User: The target is the glutathione-dependent formaldehyde-activating protein (GFA) from Pseudovibrio.

Target sequence: MSDLKIYKGKCLCGEVSFKAEAPKKEVGLCHCTMCRRWNSGPFHALAIPFDALKVESGEENISYYRSSDYARRAFCSNCGSSLFYHGDKIPEIAHEVYFSAGLLEEPTGLKMAGHIFCASKGDYYEIEGDLPQHETV

Starting minibinder: GLFEATLRVFNPDGTVYSAVTVEVPFDPHGSDVYDRLMEISKDLVARLGDSSKGLKMIPLHNDDKAGALLSRKDDDGNIVRYFLQLRRIQ

Backbone model:
């Protein structure tokens, strides 16, 4: 049984704030073109059970963009902060969201697990270090 | 469009055990990407000689590329893993 950790975070403008009590996990970095267009950079994703993610303020400012028939991306309607990816139509992962680690209050205690979609990374940066680099997954 | 779809099945150590490639019509911007990827995956799993019963899929795609992570349990309860990759034929 994994230990639980309390995560807190907020969007850039502070209108949307979150709290989650969830298992400790590692952060994955997605370099796909959708994530780069969404974030102006790779997406640092922390998987959190959706029912463990509590909106403490600003729920009316949480908007969703349906990025595919199987997934939506949440953002703050006031400041544009990318909040989380939700594969809500993918039965295997619909119970989780992939939360933007950059919104989390530090210290997080998190570590990077690796990189996915590296074949789609921007040509203007390099991926450093010895963590796993998957061309797709 | 017309895509080359390759499904790879992996050994427990992460090396490729076997693979199959076909050409399929696919629209990465369609409203049914999940169902199409599952349909393609089940066909290719069958061509590898495996059962697709209980096949689980996590789709992964961007503009011109599509793929999926798939898994199932075999008769002994072991997890069998697959990787589907679609590339547009030009």
């Amino acid at each position: 049984m994994s230990d639980l950790k309390i995560y807190k975070g907020k969007c850039l403008c502070g209108e949307v704030s979150f709290k989650a009590e969830a298992p400790k996990k590692e952060v994955g970095l997605c370099h796909c073109t959708m994530c780069r267009r969404w974030n102006s950079g790779p997406f640092h994703a922390l998987a959190i059970p959706f029912d463990a993610l509590k909106v403490e303020s600003g729920e009316e400012n949480i908007s969703y963009y349906r990025s595919s028939d199987y997934a939506r991306r949440a953002f703050c309607s006031n400041c544009g902060s990318s909040l989380f990816y939700h594969g809500d139509k993918i039965p295997e992962i619909a119970h989780e969201v992939y939360f933007s680690a950059g919104l989390l209050e530090e210290p997080t205690g998190l570590k990077m697990a690796g990189h996915i979609f590296c074949a789609s990374k921007g040509d203007y940066y390099e991926i450093e270090g010895d963590l796993p680099q998957h061309e797709t997954v | 469009g017309l895509f080359e779809a390759t499904l790879r099945v992996f050994n427990p150590d992460g090396t490729v055990y076997s693979a199959v490639t076909v050409e399929v019509p696919f629209d990465p911007h369609g409203s049914d990407v999940y169902d199409r990827l599952m349909e393609i995956s089940k066909d290719l799993v069958a061509r590898l000689g495996d059962s697709s019963k209980g096949l689980k899929m996590i789709p992964l795609h961007n503009d011109d590329k599509a793929g999926a992570l798939l898994s199932r349990k075999d008769d002994d309860g072991n997890i069998v893993r697959y990787f589907l990759q679609l590339r547009r034929i030009q």

All structures and binding effects here come from computation, not measurement.

Binder V33, in helix 1, touches target Y70 and makes a backbone hydrogen bond to target D69. Is the V33R candidate predicted to retain less affinity than the starting design?

Reply: Yes, far less. No reliable bound arrangement emerges, perhaps because a long, charged arginine cannot fit where the compact valine sits. The starting design remains the template, meaning the best design so far.

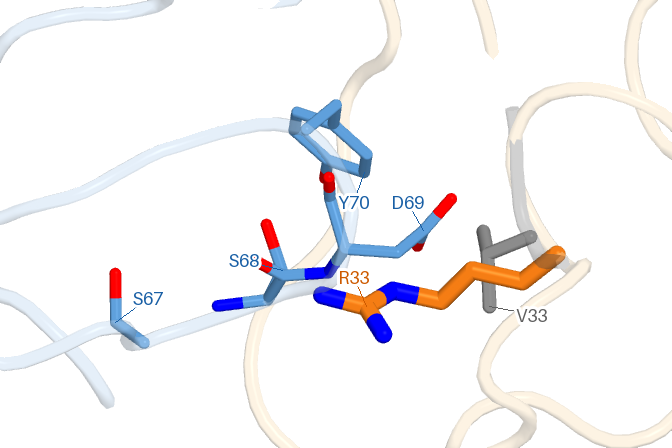
V33R overlaid on the earlier pose near target D69 and Y70, with the old side chain gray, the new one orange and target residues blue. Only one of the repeated predictions is pictured each time, with dashes for its possible hydrogen bonds; a bond that most other predictions lack is treated as absent in the text.

User: Binder I58, in strand 3, rests against target I93. Which is modelled to bind more tightly, I58Y or the template?

Reply: The template, by a wide margin. The candidate cannot be placed on the target with confidence, suggesting that tyrosine is too bulky for this aliphatic contact.

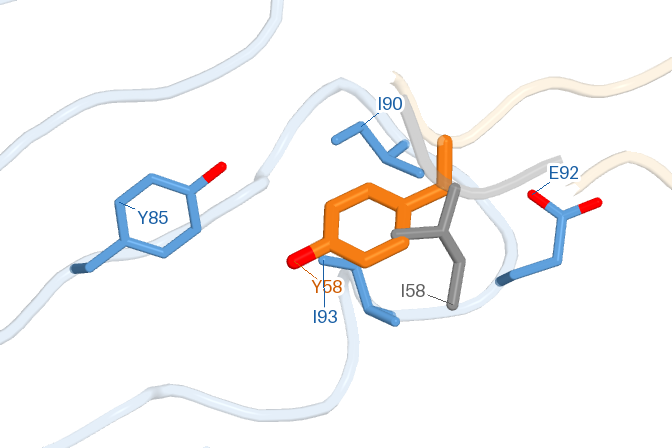
I58Y beside target Y85, I90, E92 and I93.

User: Binder Y34, in helix 1, touches target Y70, I90 and P91, with a backbone hydrogen bond to D69. Does Y34W improve or worsen predicted binding?

Reply: It worsens it greatly, leaving no dependable model of the complex. The larger indole may not fit the space that tyrosine fills.

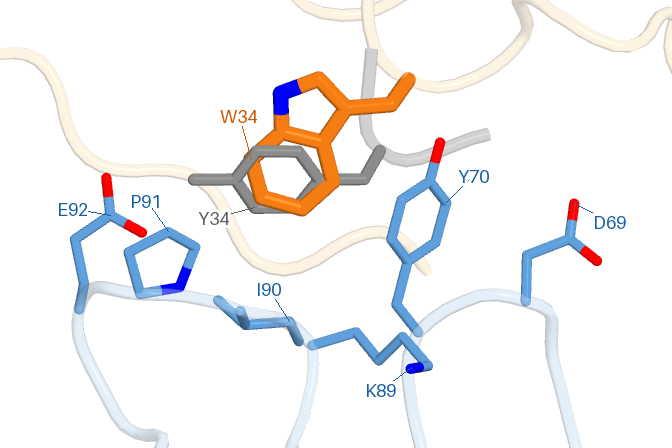
Y34W among target D69, Y70, I90 and P91.

User: Binder K65, in strand 4, only grazes target A119. Is K65Y expected to be a stronger binder than the template, or a weaker one?

Reply: A stronger one in the predictions, so it becomes the template. The tyrosine lies against target T136, probably offering more contact surface than the flexible lysine. Binder I58 also reaches target E92, and binder H61 adds a backbone hydrogen bond to target Y70.

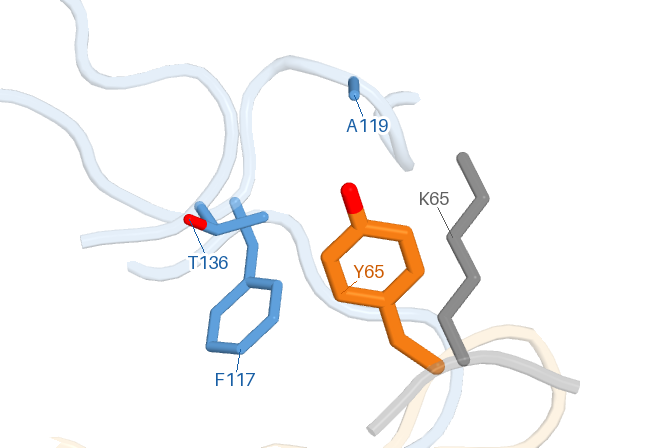
K65Y near target F117, A119 and T136.

User: Binder H61, in strand 3, touches target M34 and Y70 and hydrogen-bonds to the latter. Does H61M retain less predicted affinity?

Reply: No, about the same, and the template stands. Methionine keeps only the packing against target Y70, and binder I58 loses target E92. Binder D63 gains packing and hydrogen bonds with target T33, which may compensate.

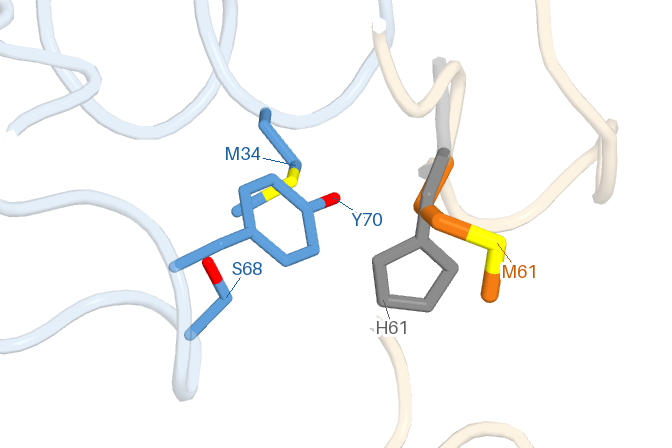
H61M beside target M34, S68 and Y70.

User: Binder D32, in a loop, just brushes target D69. Comparing D32N with the template, which is computed to bind more tightly?

Reply: Neither; they look equivalent, so D32 stays. Asparagine is just as peripheral, which may be why removing the charge matters little. Binder D63 loses its salt bridge to target R37 without evident cost.

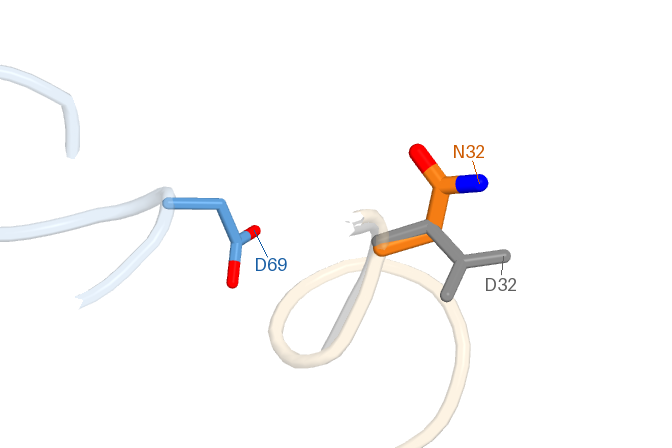
D32N near target D69.

User: Binder V9, in strand 1, has no lasting target contact, while binder Y65 touches target T136. Do V9R and Y65H together improve or worsen predicted binding?

Reply: They improve it, and both enter the template. R9 makes no stable contact either, whereas H65 sits against target F117 and A119 and hydrogen-bonds to S120. Binder L60 gains target Y85, and binder Q85 gains hydrogen bonds to target E135 and T136. A small polar ring plausibly suits this mixed patch, but neither mutation can be credited alone.

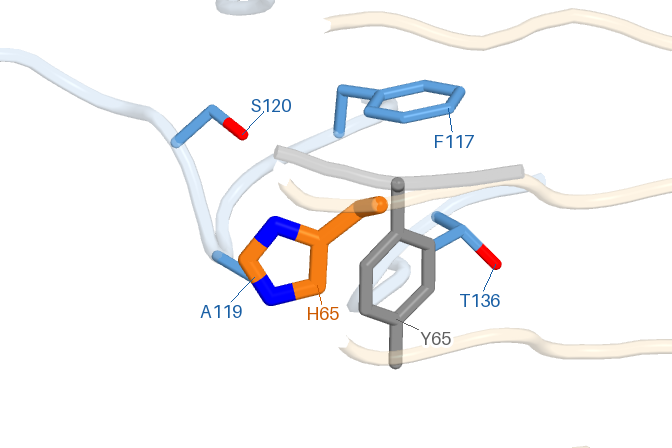
Y65H among target F117, A119, S120 and T136.

User: Binder Y34 still sits against target Y70, I90 and P91. Is Y34R better described as a stronger or a weaker predicted binder?

Reply: A far weaker one, with no convincing docked arrangement, so Y34 stays. Since tryptophan also fares badly, the site seems to need a ring of about tyrosine's size.

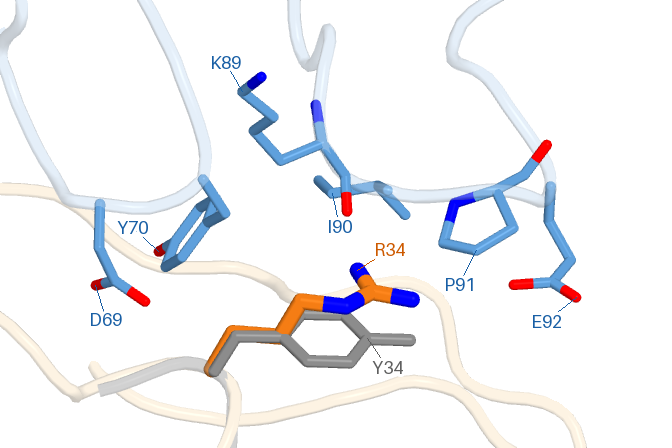
Y34R overlaid on the earlier pose near target Y70, I90 and P91.

User: Binder F83, in strand 5, leans on target V137. Is F83K predicted to retain less affinity?

Reply: No, it holds more and becomes the template. Lysine still touches target V137 and adds a hydrogen bond to its backbone. Its hydrocarbon stem likely preserves the packing, while its amine supplies a donor that phenylalanine lacks.

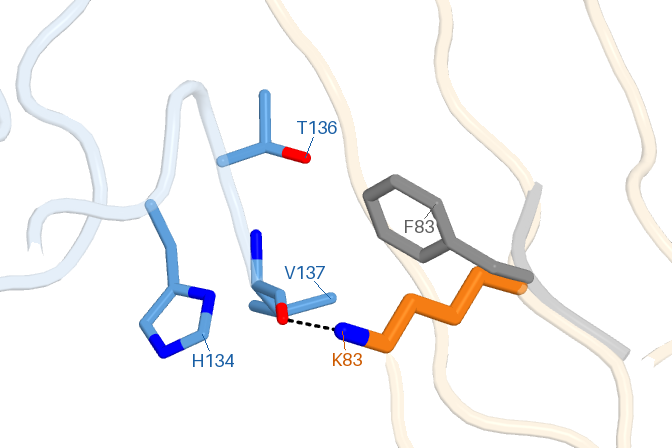
F83K beside target H134, T136 and V137.

User: Binder K56, in strand 3, lies against target E92. Which is expected to bind more tightly, K56R or the template?

Reply: Neither, so K56 stays. Arginine makes the same contact, suggesting that either long, positive side chain serves beside this glutamate.

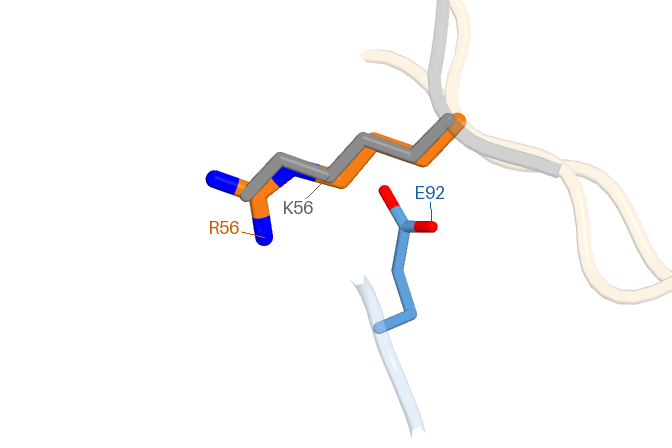
K56R next to target E92.

User: Binder N62, in a loop, hydrogen-bonds to target S120. Can you tell me whether N62D improves or worsens modelled binding?

Reply: It improves it, and the mutation joins the template. Aspartate keeps that bond, nestles against target C32, T33 and F117, and hydrogen-bonds to both the side chain and backbone of T33. Binder H61 also touches target M34. The carboxylate accepts hydrogen bonds through both oxygens, which probably suits this cluster of donors.

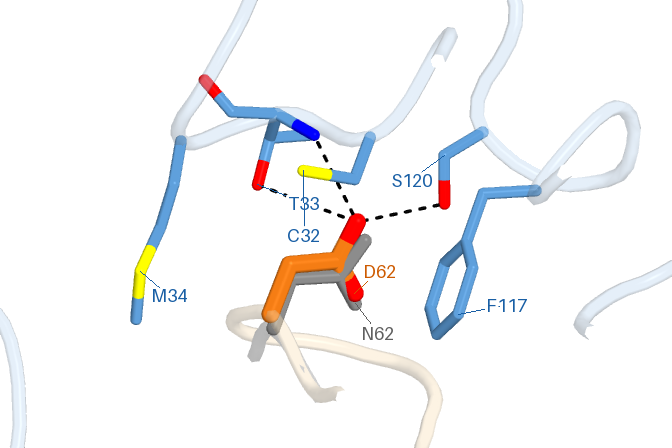
N62D among target C32, T33, F117 and S120.

User: Binder Q85, in strand 5, touches target E135 and T136 and hydrogen-bonds to E135. Does Q85R make a stronger or a weaker predicted binder?

Reply: Neither, and Q85 remains. Arginine forms a salt bridge with target E135 but no longer touches T136. The charge pair may simply offset the lost hydrogen bond and packing.

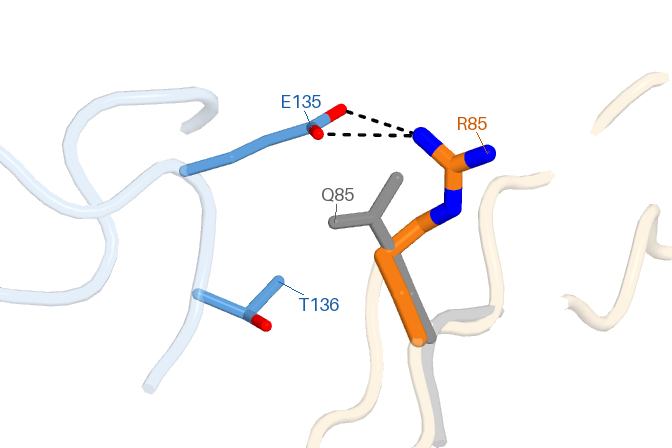
Q85R beside target E135 and T136.

User: Binder V33 still touches target Y70 and bonds through its backbone to target D69. Does V33T retain less computed affinity?

Reply: No, about the same, so the template is unchanged. Threonine keeps the backbone bond and trades the Y70 contact for another hydrogen bond to D69. Given the arginine result, a small, branched shape appears to matter more than polarity.

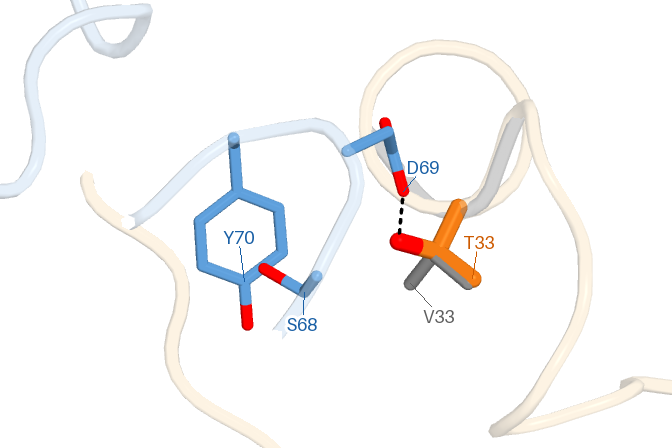
V33T near target S68, D69 and Y70.

User: Binder L60, in strand 3, rests on target Y85 and F117. Between L60M and the template, which has the tighter predicted binding?

Reply: They look equivalent, and L60 stays. Methionine keeps target F117 and exchanges Y85 for I116, while binder Q85 loses its packing against target T136. One hydrophobic contact seems to replace another.

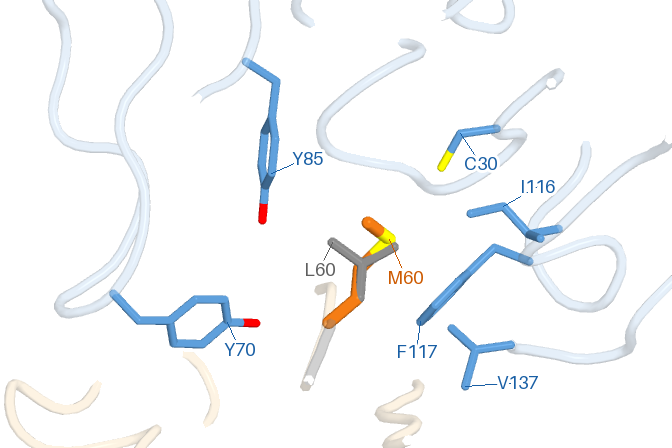
L60M among target Y85, I116 and F117.

User: At that same leucine, against target Y85 and F117, does L60F improve or worsen predicted binding?

Reply: Neither; it looks neutral and is not carried forward. Phenylalanine keeps both partners and adds target V137, so the extra contact brings no clear benefit. The site apparently accepts several hydrophobic shapes.

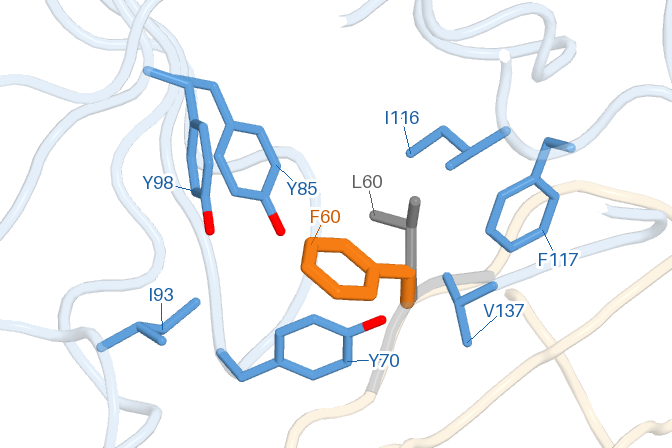
L60F among target Y85, F117 and V137.

User: Binder D62 touches target C32, T33 and F117 and hydrogen-bonds to T33 and S120. Is D62F modelled as a stronger binder or a weaker one?

Reply: A much weaker one, so D62 stays. The ring meets target T33, M34 and R37 but makes no hydrogen bonds. Binder V33 loses target Y70, binder H61 loses target M34, and binder D63 loses its salt bridge to target R37. The bulky ring probably both removes a polar anchor and disturbs other contacts.

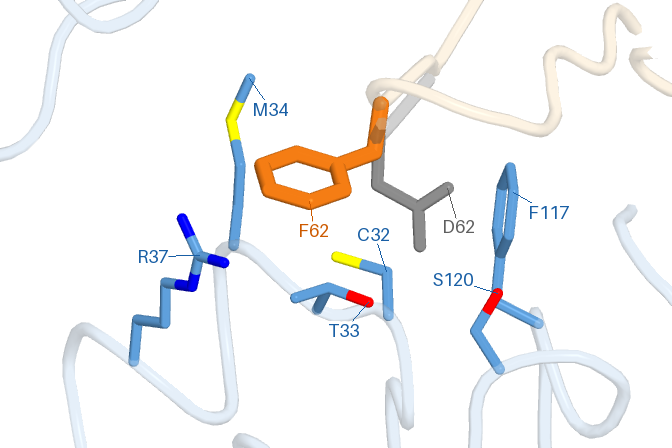
D62F near target T33, M34, R37 and S120.

User: Binder P59, in strand 3, sits against target Y70 and I90. Is P59Y expected to retain less affinity?

Reply: Yes, far less, and the template keeps proline. Tyrosine touches the same target residues, but binder Y34 loses both, and binder K83 loses its packing against target V137. The new ring seems to crowd Y34 out.

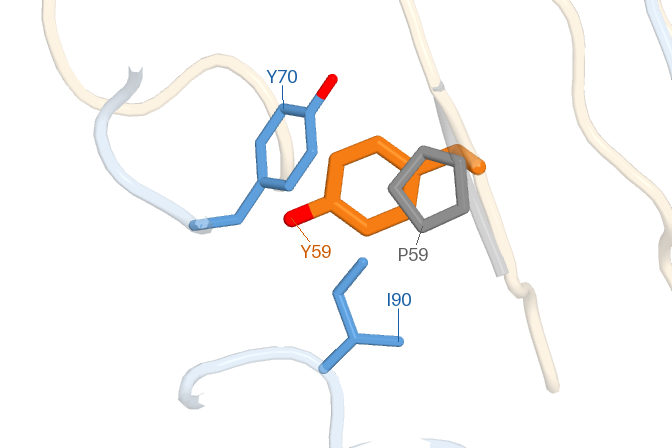
P59Y beside target Y70 and I90.

User: Which design is best overall, and what does this target want from a binder?

Reply: The best carries V9R, N62D, K65H (by way of tyrosine) and F83K. It is predicted to bind far better than the start, with a confidently modelled interface.

Final sequence: GLFEATLRRFNPDGTVYSAVTVEVPFDPHGSDVYDRLMEISKDLVARLGDSSKGLKMIPLHDDDHAGALLSRKDDDGNIVRYKLQLRRIQ

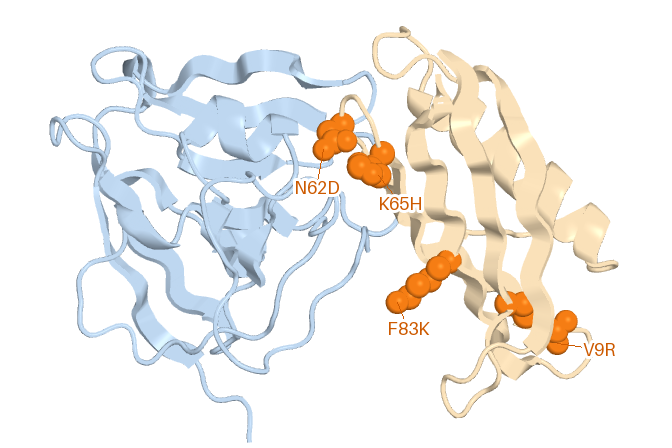
The whole final complex, with the target pale blue, the binder pale orange and side chains that differ from the start as orange spheres.

The predictions favor a close fit around target Y70, I90 and I93. On the binder, that means a small, branched residue at 33, tyrosine at 34, isoleucine at 58 and proline at 59. They also favor polar groups that both pack and hydrogen-bond: aspartate at 62 facing target T33 and S120, lysine at 83 facing target V137, and possibly histidine at 65 facing target F117 and S120, though its effect is not separated from that of V9R.

Other binder positions look more tolerant: 60 takes leucine, methionine or phenylalanine, 56 lysine or arginine, 61 histidine or methionine, and 85 glutamine or arginine. The predictions argue against arginine at 33 or 34, tryptophan at 34, and bulky aromatic rings at 58, 59 or 62.